# Fitting a helical minibinder to the loops of an iron-sulfur cluster biosynthesis protein

A site built mostly from loops poses a mixed chemical problem: a binder must cover exposed nonpolar side chains while accommodating the backbone groups and charges between them. The site studied here, on an iron-sulfur cluster biosynthesis family protein from Paenibacillus, combined a loop rich in glycine and cysteine with an aromatic and aliphatic patch bordered by charged residues.

Target sequence: MRITLDQQAKDIITKKIGDHPGQVRLLYDTEGCGCYGITSFQIINQPDPTDVPIENESFPFWVDPQRAVFYEEQLRLKGDPLDGSFRLEGDSQLYGQNVKLNDIRGN

Starting 69-residue minibinder: SNKSFKEIVFDFMFEQALKIKNGEISKEEAERRIREFVKRQGGDEEQFDEVFNPHRPVFERLEKKRKAQ

This is the structural model for those sequences.
Amino acid sequence: MRITLDQQAKDIITKKIGDHPGQVRLLYDTEGCGCYGITSFQIINQPDPTDVPIENESFPFWVDPQRAVFYEEQLRLKGDPLDGSFRLEGDSQLYGQNVKLNDIRGN
Amino acid sequence: SNKSFKEIVFDFMFEQALKIKNGEISKEEAERRIREFVKRQGGDEEQFDEVFNPHRPVFERLEKKRKAQ
């Protein structure tokens, strides 16, 4: 599984991580009021022991392998400079158009 | 602390999706298993549709990959 980032996505994540060490987790969140899950990203201190890496050149990315089945092998992450959200897509599917990046390192 | 009905069903559905990816079952068998699981959890056909229909593209993609192997 691989995520390719555009420059806007790299800039947004770099700014959000800031001066403290951080890693990125892809989350398919099934908690909440929706009839289906919602894709988001988290900034974390450490991955869960069962998380697997997502290949990319810029940041340590992780995903729960059970939830990874939802996603294609080749993903593209595009940043929106206006509000700092993301578009996550593959060749056959759009996975989210307003994907959030939530910093949970202090939680 | 307790998993909701939807969480339990999502977990089971993703287990079946993984089995399609691994070549163990077809999409049709996975759909049948998920429908029966929803019923065993006390759900109805509407609740099955609400959970499964948004994920049909995932199951179609996995089935196409399974058949191409």
């Amino acid at each position: 599984m691989r995520i390719t980032l555009d420059q806007q996505a790299k800039d947004i994540i770099t700014k959000k991580i800031g001066d403290h060490p951080g890693q990125v987790r892809l989350l398919y969140d099934t908690e909440g009021c929706g009839c289906y899950g919602i894709t988001s990203f988290q900034i974390i201190n450490q991955p869960d022991p069962t998380d697997v890496p997502i290949e990319n050149e810029s940041f340590p990315f992780w995903v729960d392998p059970q939830r990874a089945v939802f996603y294609e092998e080749q993903l593209r992450l595009k940043g929106d400079p206006l509000d700092g959200s993301f578009r996550l897509e593959g060749d056959s599917q759009l996975y989210g158009q307003n994907v959030k990046l939530n910093d949970i390192r202090g939680n | 602390s307790n998993k909701s009905f939807k969480e339990i069903v999502f977990d089971f559905m993703f287990e079946q999706a993984l089995k399609i990816k691994n070549g163990e079952i077809s999409k049709e068998e996975a759909e049948r298993r998920i429908r029966e699981f929803v019923k065993r959890q006390g759900g109805d056909e509407e609740q099955f549709d609400e959970v499964f229909n948004p994920h049909r593209p995932v199951f179609e993609r996995l089935e196409k990959k399974r058949k191409a192997q």

All structures and binding outcomes were computational estimates, and none was measured.

The binder presented its first and third helices to the target. On helix 1, Phe10 lay against target Thr30 and Tyr36, while Asp11 formed a salt bridge with target Arg67. On helix 3, His55 hydrogen-bonded to target Tyr28. Each mutant was made from the running best, initially this design, and compared with it.

## Phenylalanine 14 to leucine

This change in helix 1 was predicted to weaken binding. The binder's ring had nestled among target Tyr28, Arg67, Val69 and Phe70, whereas the mutant could not be placed reliably. Leucine is also nonpolar, but probably lacked the broad face needed to span these residues.

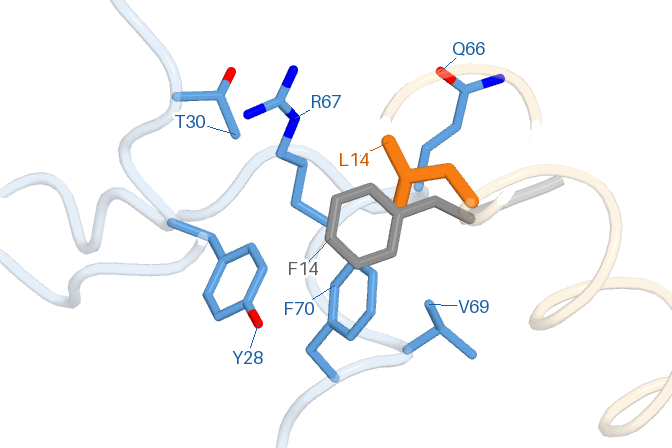
Phenylalanine 14 to leucine, with the old side chain gray, the new one orange, and target residues including Tyr28, Arg67 and Phe70 blue. In every panel, a dashed line is a polar contact in that particular model; the discussion ignores those that don't recur across predictions.

## Glutamate 7 to serine, aspartate 11 to isoleucine, phenylalanine 14 to leucine

The triple mutant was inferior by the score, and its position was uncertain. Serine removed a negative charge near target Glu31, but any relief apparently failed to offset losing both the aromatic ring and the salt bridge to target Arg67.

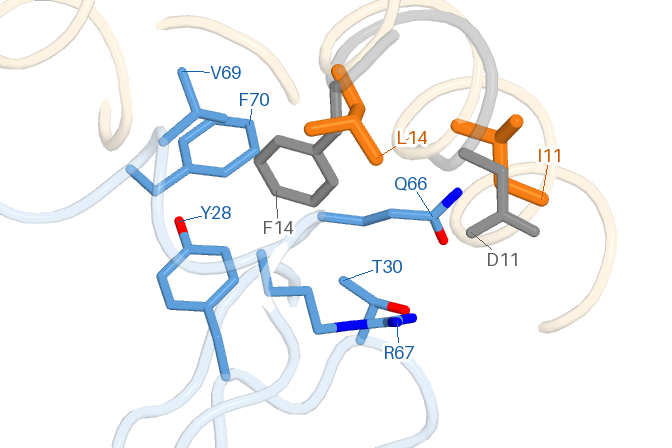
Phenylalanine 14 to leucine and aspartate 11 to isoleucine, near target Tyr28, Arg67 and Phe70.

## Proline 57 to asparagine

Asparagine in helix 3 was predicted to strengthen binding, and this mutant became the running best. Like proline, it only grazed target Gln93. Elsewhere, binder Glu7 gained a hydrogen bond to target Thr30 and a salt bridge with Arg67, and binder Pro54 met target Cys35. The benefit may therefore have come from a small repositioning.

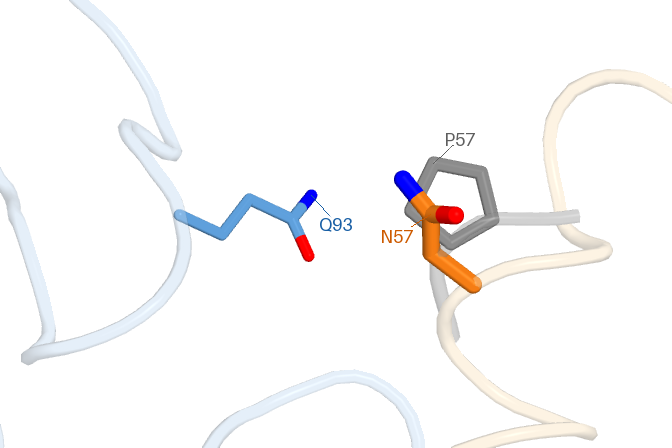
Proline 57 to asparagine, beside target Gln93.

## Lysine 6 to glutamate, leucine 18 to alanine, valine 51 to isoleucine

The modelled interaction got weaker. Binder Lys6 had hydrogen-bonded to the backbone of target Cys33 and Gly34, but glutamate found no lasting partner. Alanine gave up most of leucine's contact with target Val69, while position 51 remained at the fringe of target Cys35. Binder Glu7 also lost its new polar contacts, and Phe14 its contact with target Val69.

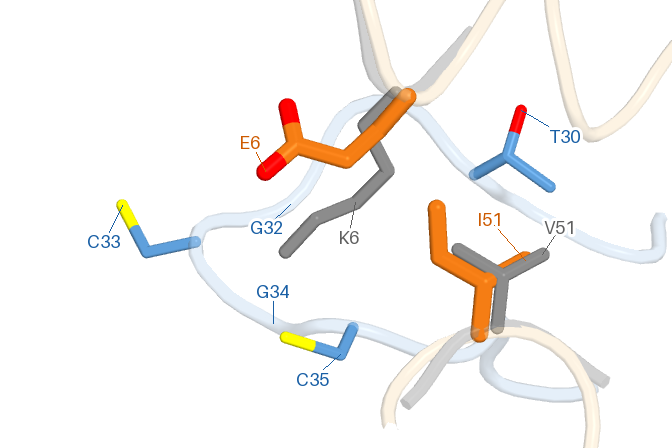
Lysine 6 to glutamate and valine 51 to isoleucine, near target Cys33, Gly34 and Cys35.

## Lysine 6 to glutamate

Alone, this charge reversal was predicted to be severely damaging, and no dependable complex emerged. Lysine can donate hydrogen bonds to backbone carbonyls and glutamate cannot, so this version of the binder may have relied on that hold on the target's glycine-rich loop.

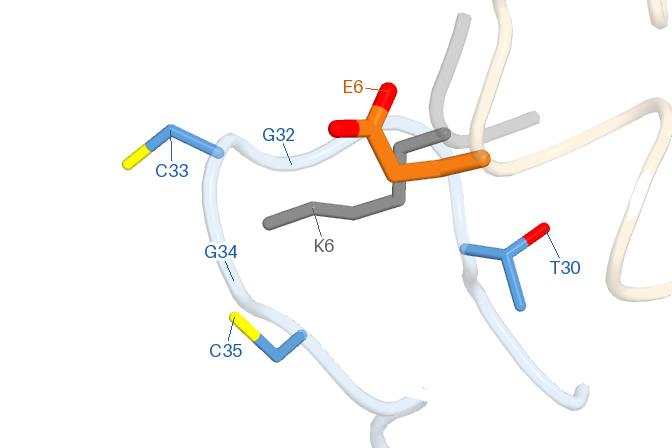
Lysine 6 to glutamate, beside target Gly32, Cys33 and Gly34.

## Lysine 6 to glutamate, lysine 27 to phenylalanine, glutamate 50 to histidine

These changes were predicted to weaken binding and left the docking unresolved. Binder Lys27, on helix 2, had made no persistent target contact, and Glu50 had only skimmed target Cys35. Losing the backbone hydrogen bonds of binder Lys6 was again the likeliest cause.

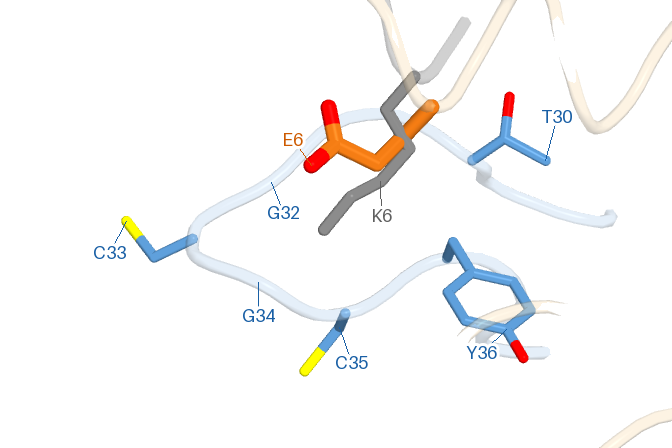
Lysine 6 to glutamate, with target Cys33, Gly34 and Tyr36.

## Phenylalanine 10 to tyrosine, glutamate 15 to arginine, lysine 21 to arginine, histidine 55 to isoleucine

This mutant was far inferior by the score and had no trustworthy placement. Although binder Glu15 had scarcely reached target Gln66, the other changes altered residues that covered target Thr30 and Tyr36, paired with Glu73, and hydrogen-bonded to Tyr28. Isoleucine could not supply that last bond, but the individual effects were inseparable.

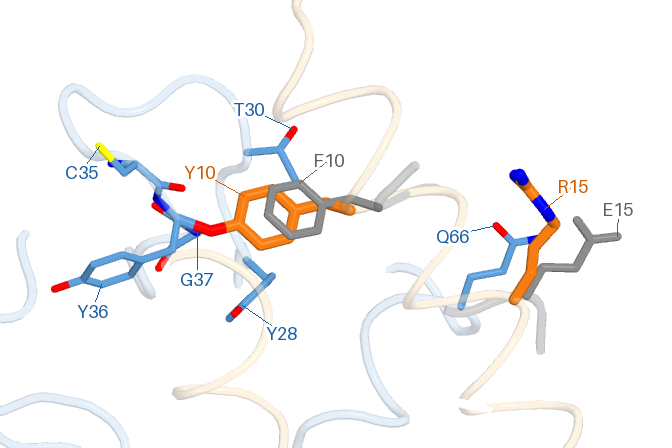
Phenylalanine 10 to tyrosine and glutamate 15 to arginine, near target Thr30, Tyr36 and Gln66.

## Phenylalanine 10 to tyrosine, alanine 17 to glutamate, glutamate 50 to aspartate

Predicted binding weakened sharply, with no clear bound arrangement. Tyrosine added a hydroxyl to a ring already against target Thr30 and Tyr36, and glutamate put a charge where alanine had touched target Val69. Crowding or charge burial seemed more plausible causes than shortening the binder's peripheral residue 50.

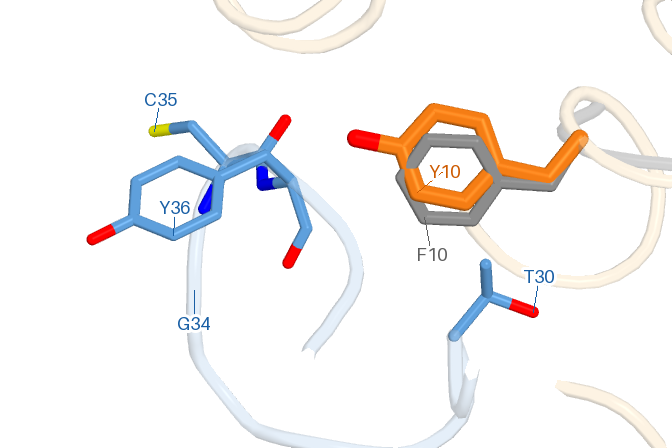
Phenylalanine 10 to tyrosine, overlaid on the earlier design's pose beside target Thr30, Cys35 and Tyr36.

## Lysine 21 to methionine

Methionine made the modelled interaction much weaker and its geometry uncertain. In the running best, binder Lys21 had formed a salt bridge with target Glu73, which an uncharged side chain could not preserve. That pairing may have steadied this version of the interface.

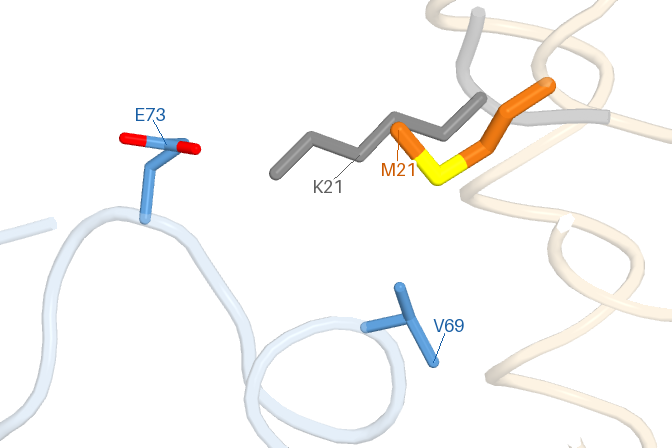
Lysine 21 to methionine, near target Val69 and Glu73.

## Glutamate 7 to serine, leucine 18 to tryptophan, arginine 61 to isoleucine

The combination was predicted to be damaging, and its contacts could not be assigned. Binder Arg61 had hydrogen-bonded to the backbone of target Val69, Phe70 and Tyr71, a role unavailable to isoleucine's side chain. Losing glutamate's salt bridge to target Arg67, or adding bulky tryptophan beside Val69, could also have contributed.

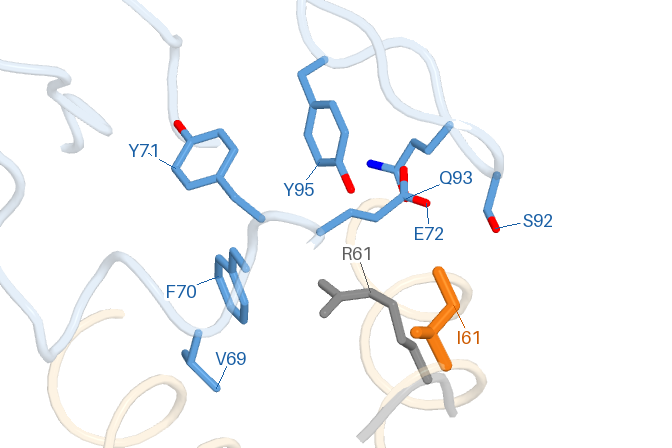
Arginine 61 to isoleucine, beside target Val69, Phe70, Tyr71 and Glu72.

## Alanine 17 to leucine, leucine 18 to alanine, glutamate 50 to histidine, valine 51 to isoleucine

Together these changes were predicted to be advantageous, and all four entered the running best. Binder Leu17 offered target Val69 a larger nonpolar partner as Ala18 withdrew. Binder His50 settled against target Cys35, which Ile51 still only brushed.

Binder Lys6 gained a hydrogen bond to the backbone of target Gly32, although Glu7 lost its links to target Thr30 and Arg67. Better packing on both sides of the site could explain the gain, but no change was tested alone.

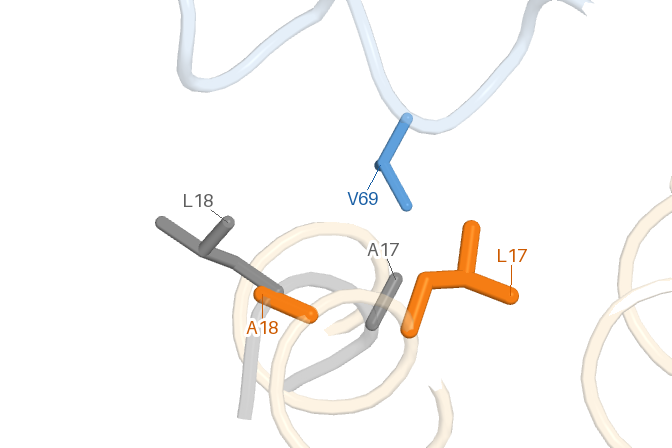
Alanine 17 to leucine and leucine 18 to alanine, beside target Val69.

## Leucine 17 to histidine

Histidine was predicted to weaken binding greatly, and the binder found no convincing position. Leucine had rested on target Val69, whose hydrocarbon surface probably made a poor partner for a polar ring. The earlier mutant containing Glu17 was consistent with this reading.

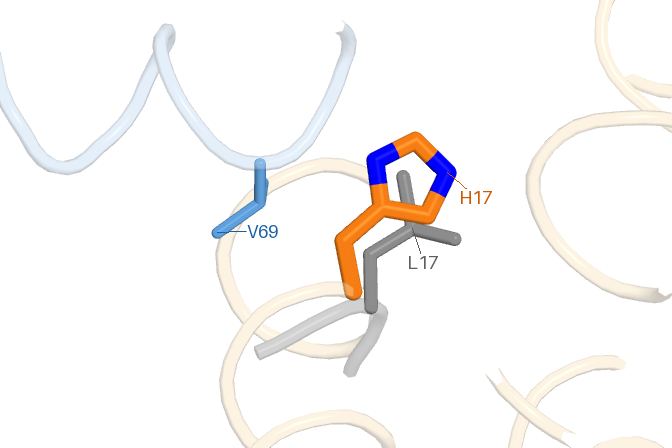
Leucine 17 to histidine, next to target Val69.

## Lysine 6 to glutamate, isoleucine 8 to lysine, asparagine 57 to proline

This mutant was about level by the score and was not carried forward. Binder Glu6 lay against target Gly34 in place of lysine's backbone hydrogen bonds. Position 8 stayed clear of the interface, and position 57 remained marginal to target Gln93.

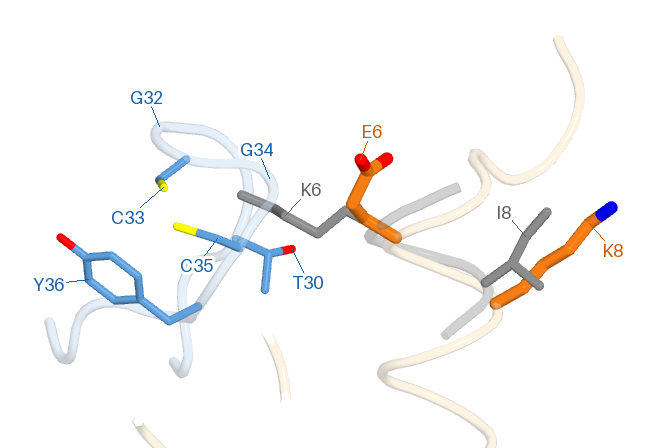
Lysine 6 to glutamate and isoleucine 8 to lysine, with target Thr30, Gly32 and Gly34.

## Lysine 6 to glutamate, revisited

This time the single change was predicted to be tolerated, leaving the running best in place. Hydrogen bonds to the backbone of target Thr30, Gly32 and Gly34 disappeared, but binder Glu6 and Phe10 both leaned on Gly34, and binder Glu7 no longer sat near the like charge of target Glu31. The four changes adopted since the earlier test had apparently reduced the dependence on lysine.

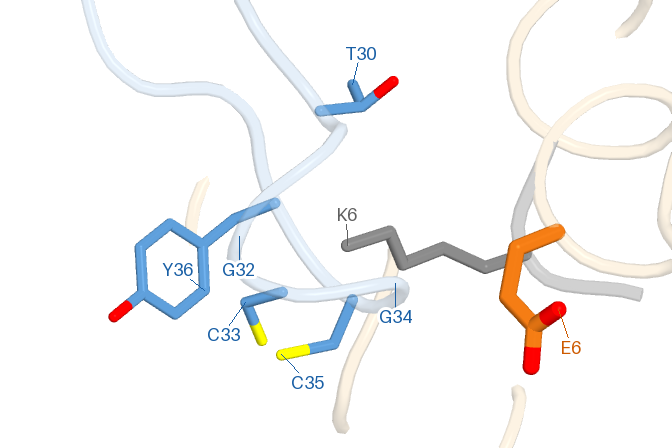
Lysine 6 to glutamate, near target Thr30, Gly32 and Gly34.

## Histidine 55 to leucine

With leucine here, the modelled interaction got weaker. Histidine had hydrogen-bonded to target Tyr28 while touching Tyr36 and Phe70, and leucine kept only the Phe70 contact. This aromatic cluster seemed to favor a ring with a polar edge.

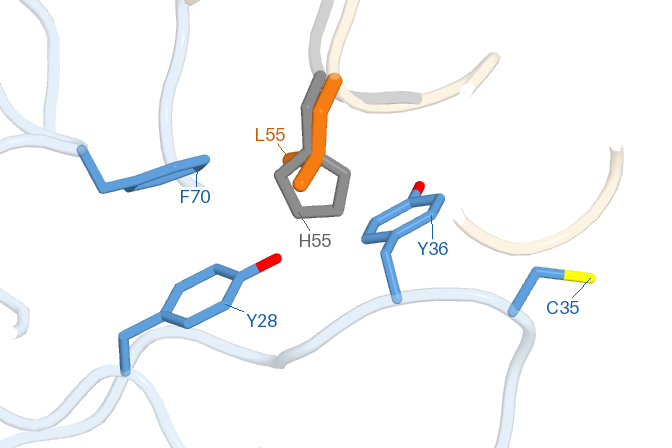
Histidine 55 to leucine, among target Tyr28, Tyr36 and Phe70.

## Phenylalanine 10 to alanine, lysine 27 to phenylalanine, asparagine 57 to proline

This mutant was far superior by the score and became the running best. Alanine surrendered the ring's packing against target Thr30, Cys35 and Tyr36, but binder Lys6 now lay along Cys35 and Tyr36, and binder Ile51 reached Cys35. The restored Pro57 pressed against target Gln93, while Phe27 made no sustained target contact.

Removing bulk may have let the target loop fit more closely, although no mutant isolated that effect. Binder Lys21 lost its salt bridge to target Glu73, so this pairing appeared dispensable here.

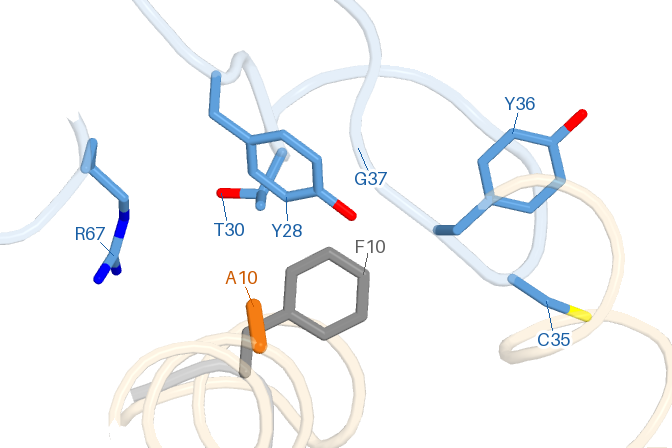
Phenylalanine 10 to alanine, near target Tyr28, Thr30, Cys35 and Tyr36.

## Phenylalanine 14 to aspartate, glutamate 46 to tyrosine, histidine 55 to leucine, proline 57 to lysine

These changes were predicted to be highly damaging and yielded no reliable complex. Aspartate put a charge where the binder's ring had covered target Val69 and Phe70, probably a costly exchange. The hydrogen bond to target Tyr28 and proline's fit against Gln93 were also sacrificed, whereas binder Glu46 had lacked a regular partner.

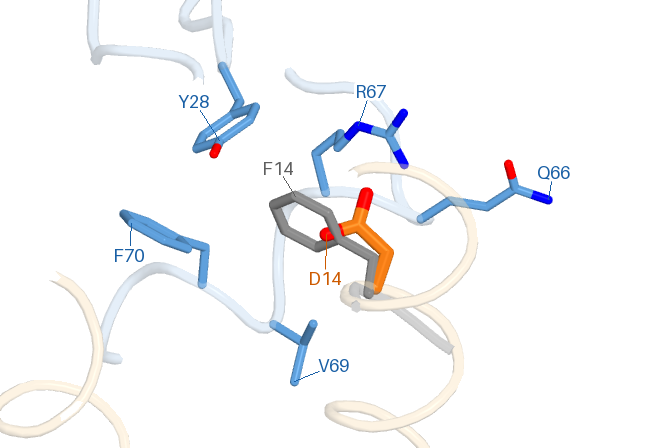
Phenylalanine 14 to aspartate, overlaid on the earlier design's pose among target Tyr28, Arg67, Val69 and Phe70.

## Glutamate 7 to glutamine, phenylalanine 14 to arginine, histidine 55 to asparagine, arginine 61 to isoleucine

The modelled interaction became far weaker, with no settled geometry. Glutamine removed a possible repulsion from target Glu31. That was probably outweighed by losing both rings facing target Tyr28 and Phe70, along with binder Arg61's hydrogen bonds to the target backbone.

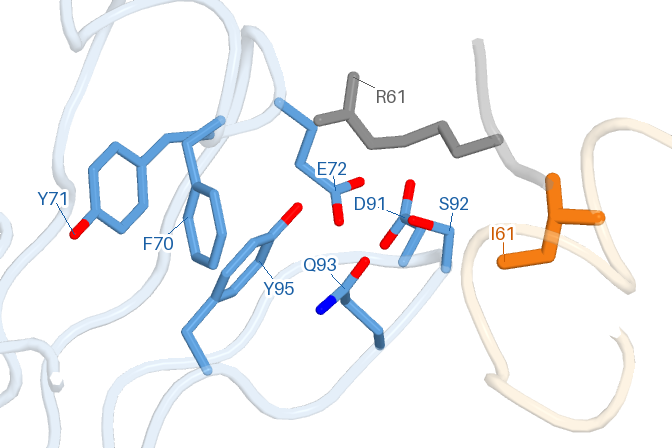
Arginine 61 to isoleucine, overlaid on the earlier design's pose near target Phe70, Tyr71 and Glu72.

## Lysine 6 to serine, phenylalanine 14 to tyrosine, proline 54 to isoleucine, histidine 55 to leucine

This combination was predicted to weaken binding substantially, and its placement remained doubtful. Binder Lys6, Pro54 and His55 had all touched target Tyr36, so replacing them together may have dismantled its seat. Tyrosine preserved a ring at binder position 14, but the effect of its hydroxyl could not be separated.

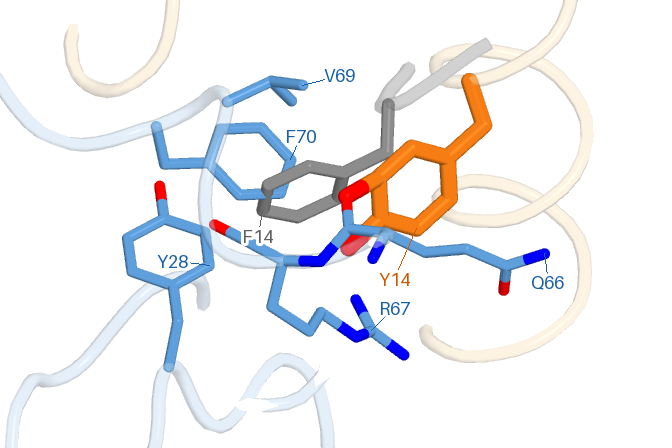
Phenylalanine 14 to tyrosine, among target Tyr28, Arg67, Val69 and Phe70.

## The resulting design and the target's preferences

The best design overall was far superior to the start by the score, with a confidently predicted interface. It carried phenylalanine 10 to alanine, alanine 17 to leucine, leucine 18 to alanine, lysine 27 to phenylalanine, glutamate 50 to histidine and valine 51 to isoleucine. Position 57 had returned to proline.

Final sequence: SNKSFKEIVADFMFEQLAKIKNGEISFEEAERRIREFVKRQGGDEEQFDHIFNPHRPVFERLEKKRKAQ

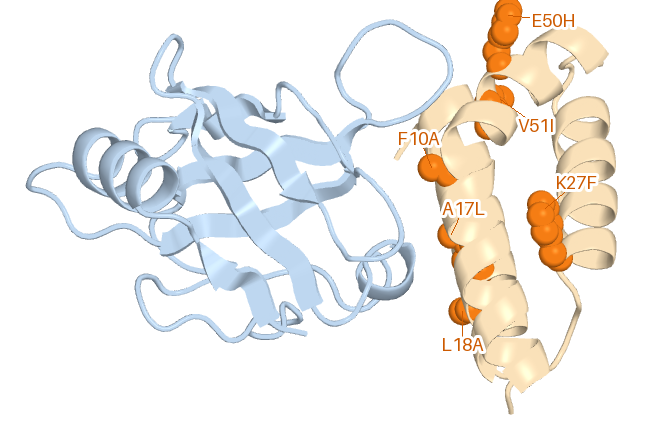
The whole final complex, with the target pale blue, the binder pale orange, and side chains that differ from the start as orange spheres.

The predictions favored a nonpolar cover over target Val69 and Phe70, formed by binder Phe14, Leu17, Val58 and Leu62. Around it they favored specific polar partners: binder His55 for target Tyr28, Asp11 for target Arg67, and Arg61 for the target backbone, though the last two were never changed alone. At the glycine-rich loop, the preferred arrangement combined a small binder residue at position 10 with Lys6 bonding to backbone, His50 and Ile51 against target Cys35, and Pro54 against target Tyr36.

The predictions argued against leucine in place of the binder's rings at 14 and 55, polar side chains at 17, and methionine at 21. Tyrosine at 10 appeared only in strongly disfavored combinations. Glutamate at 6 depended on context, being predicted to be damaging in one design and tolerated once the packing against target Val69 and Cys35 had changed.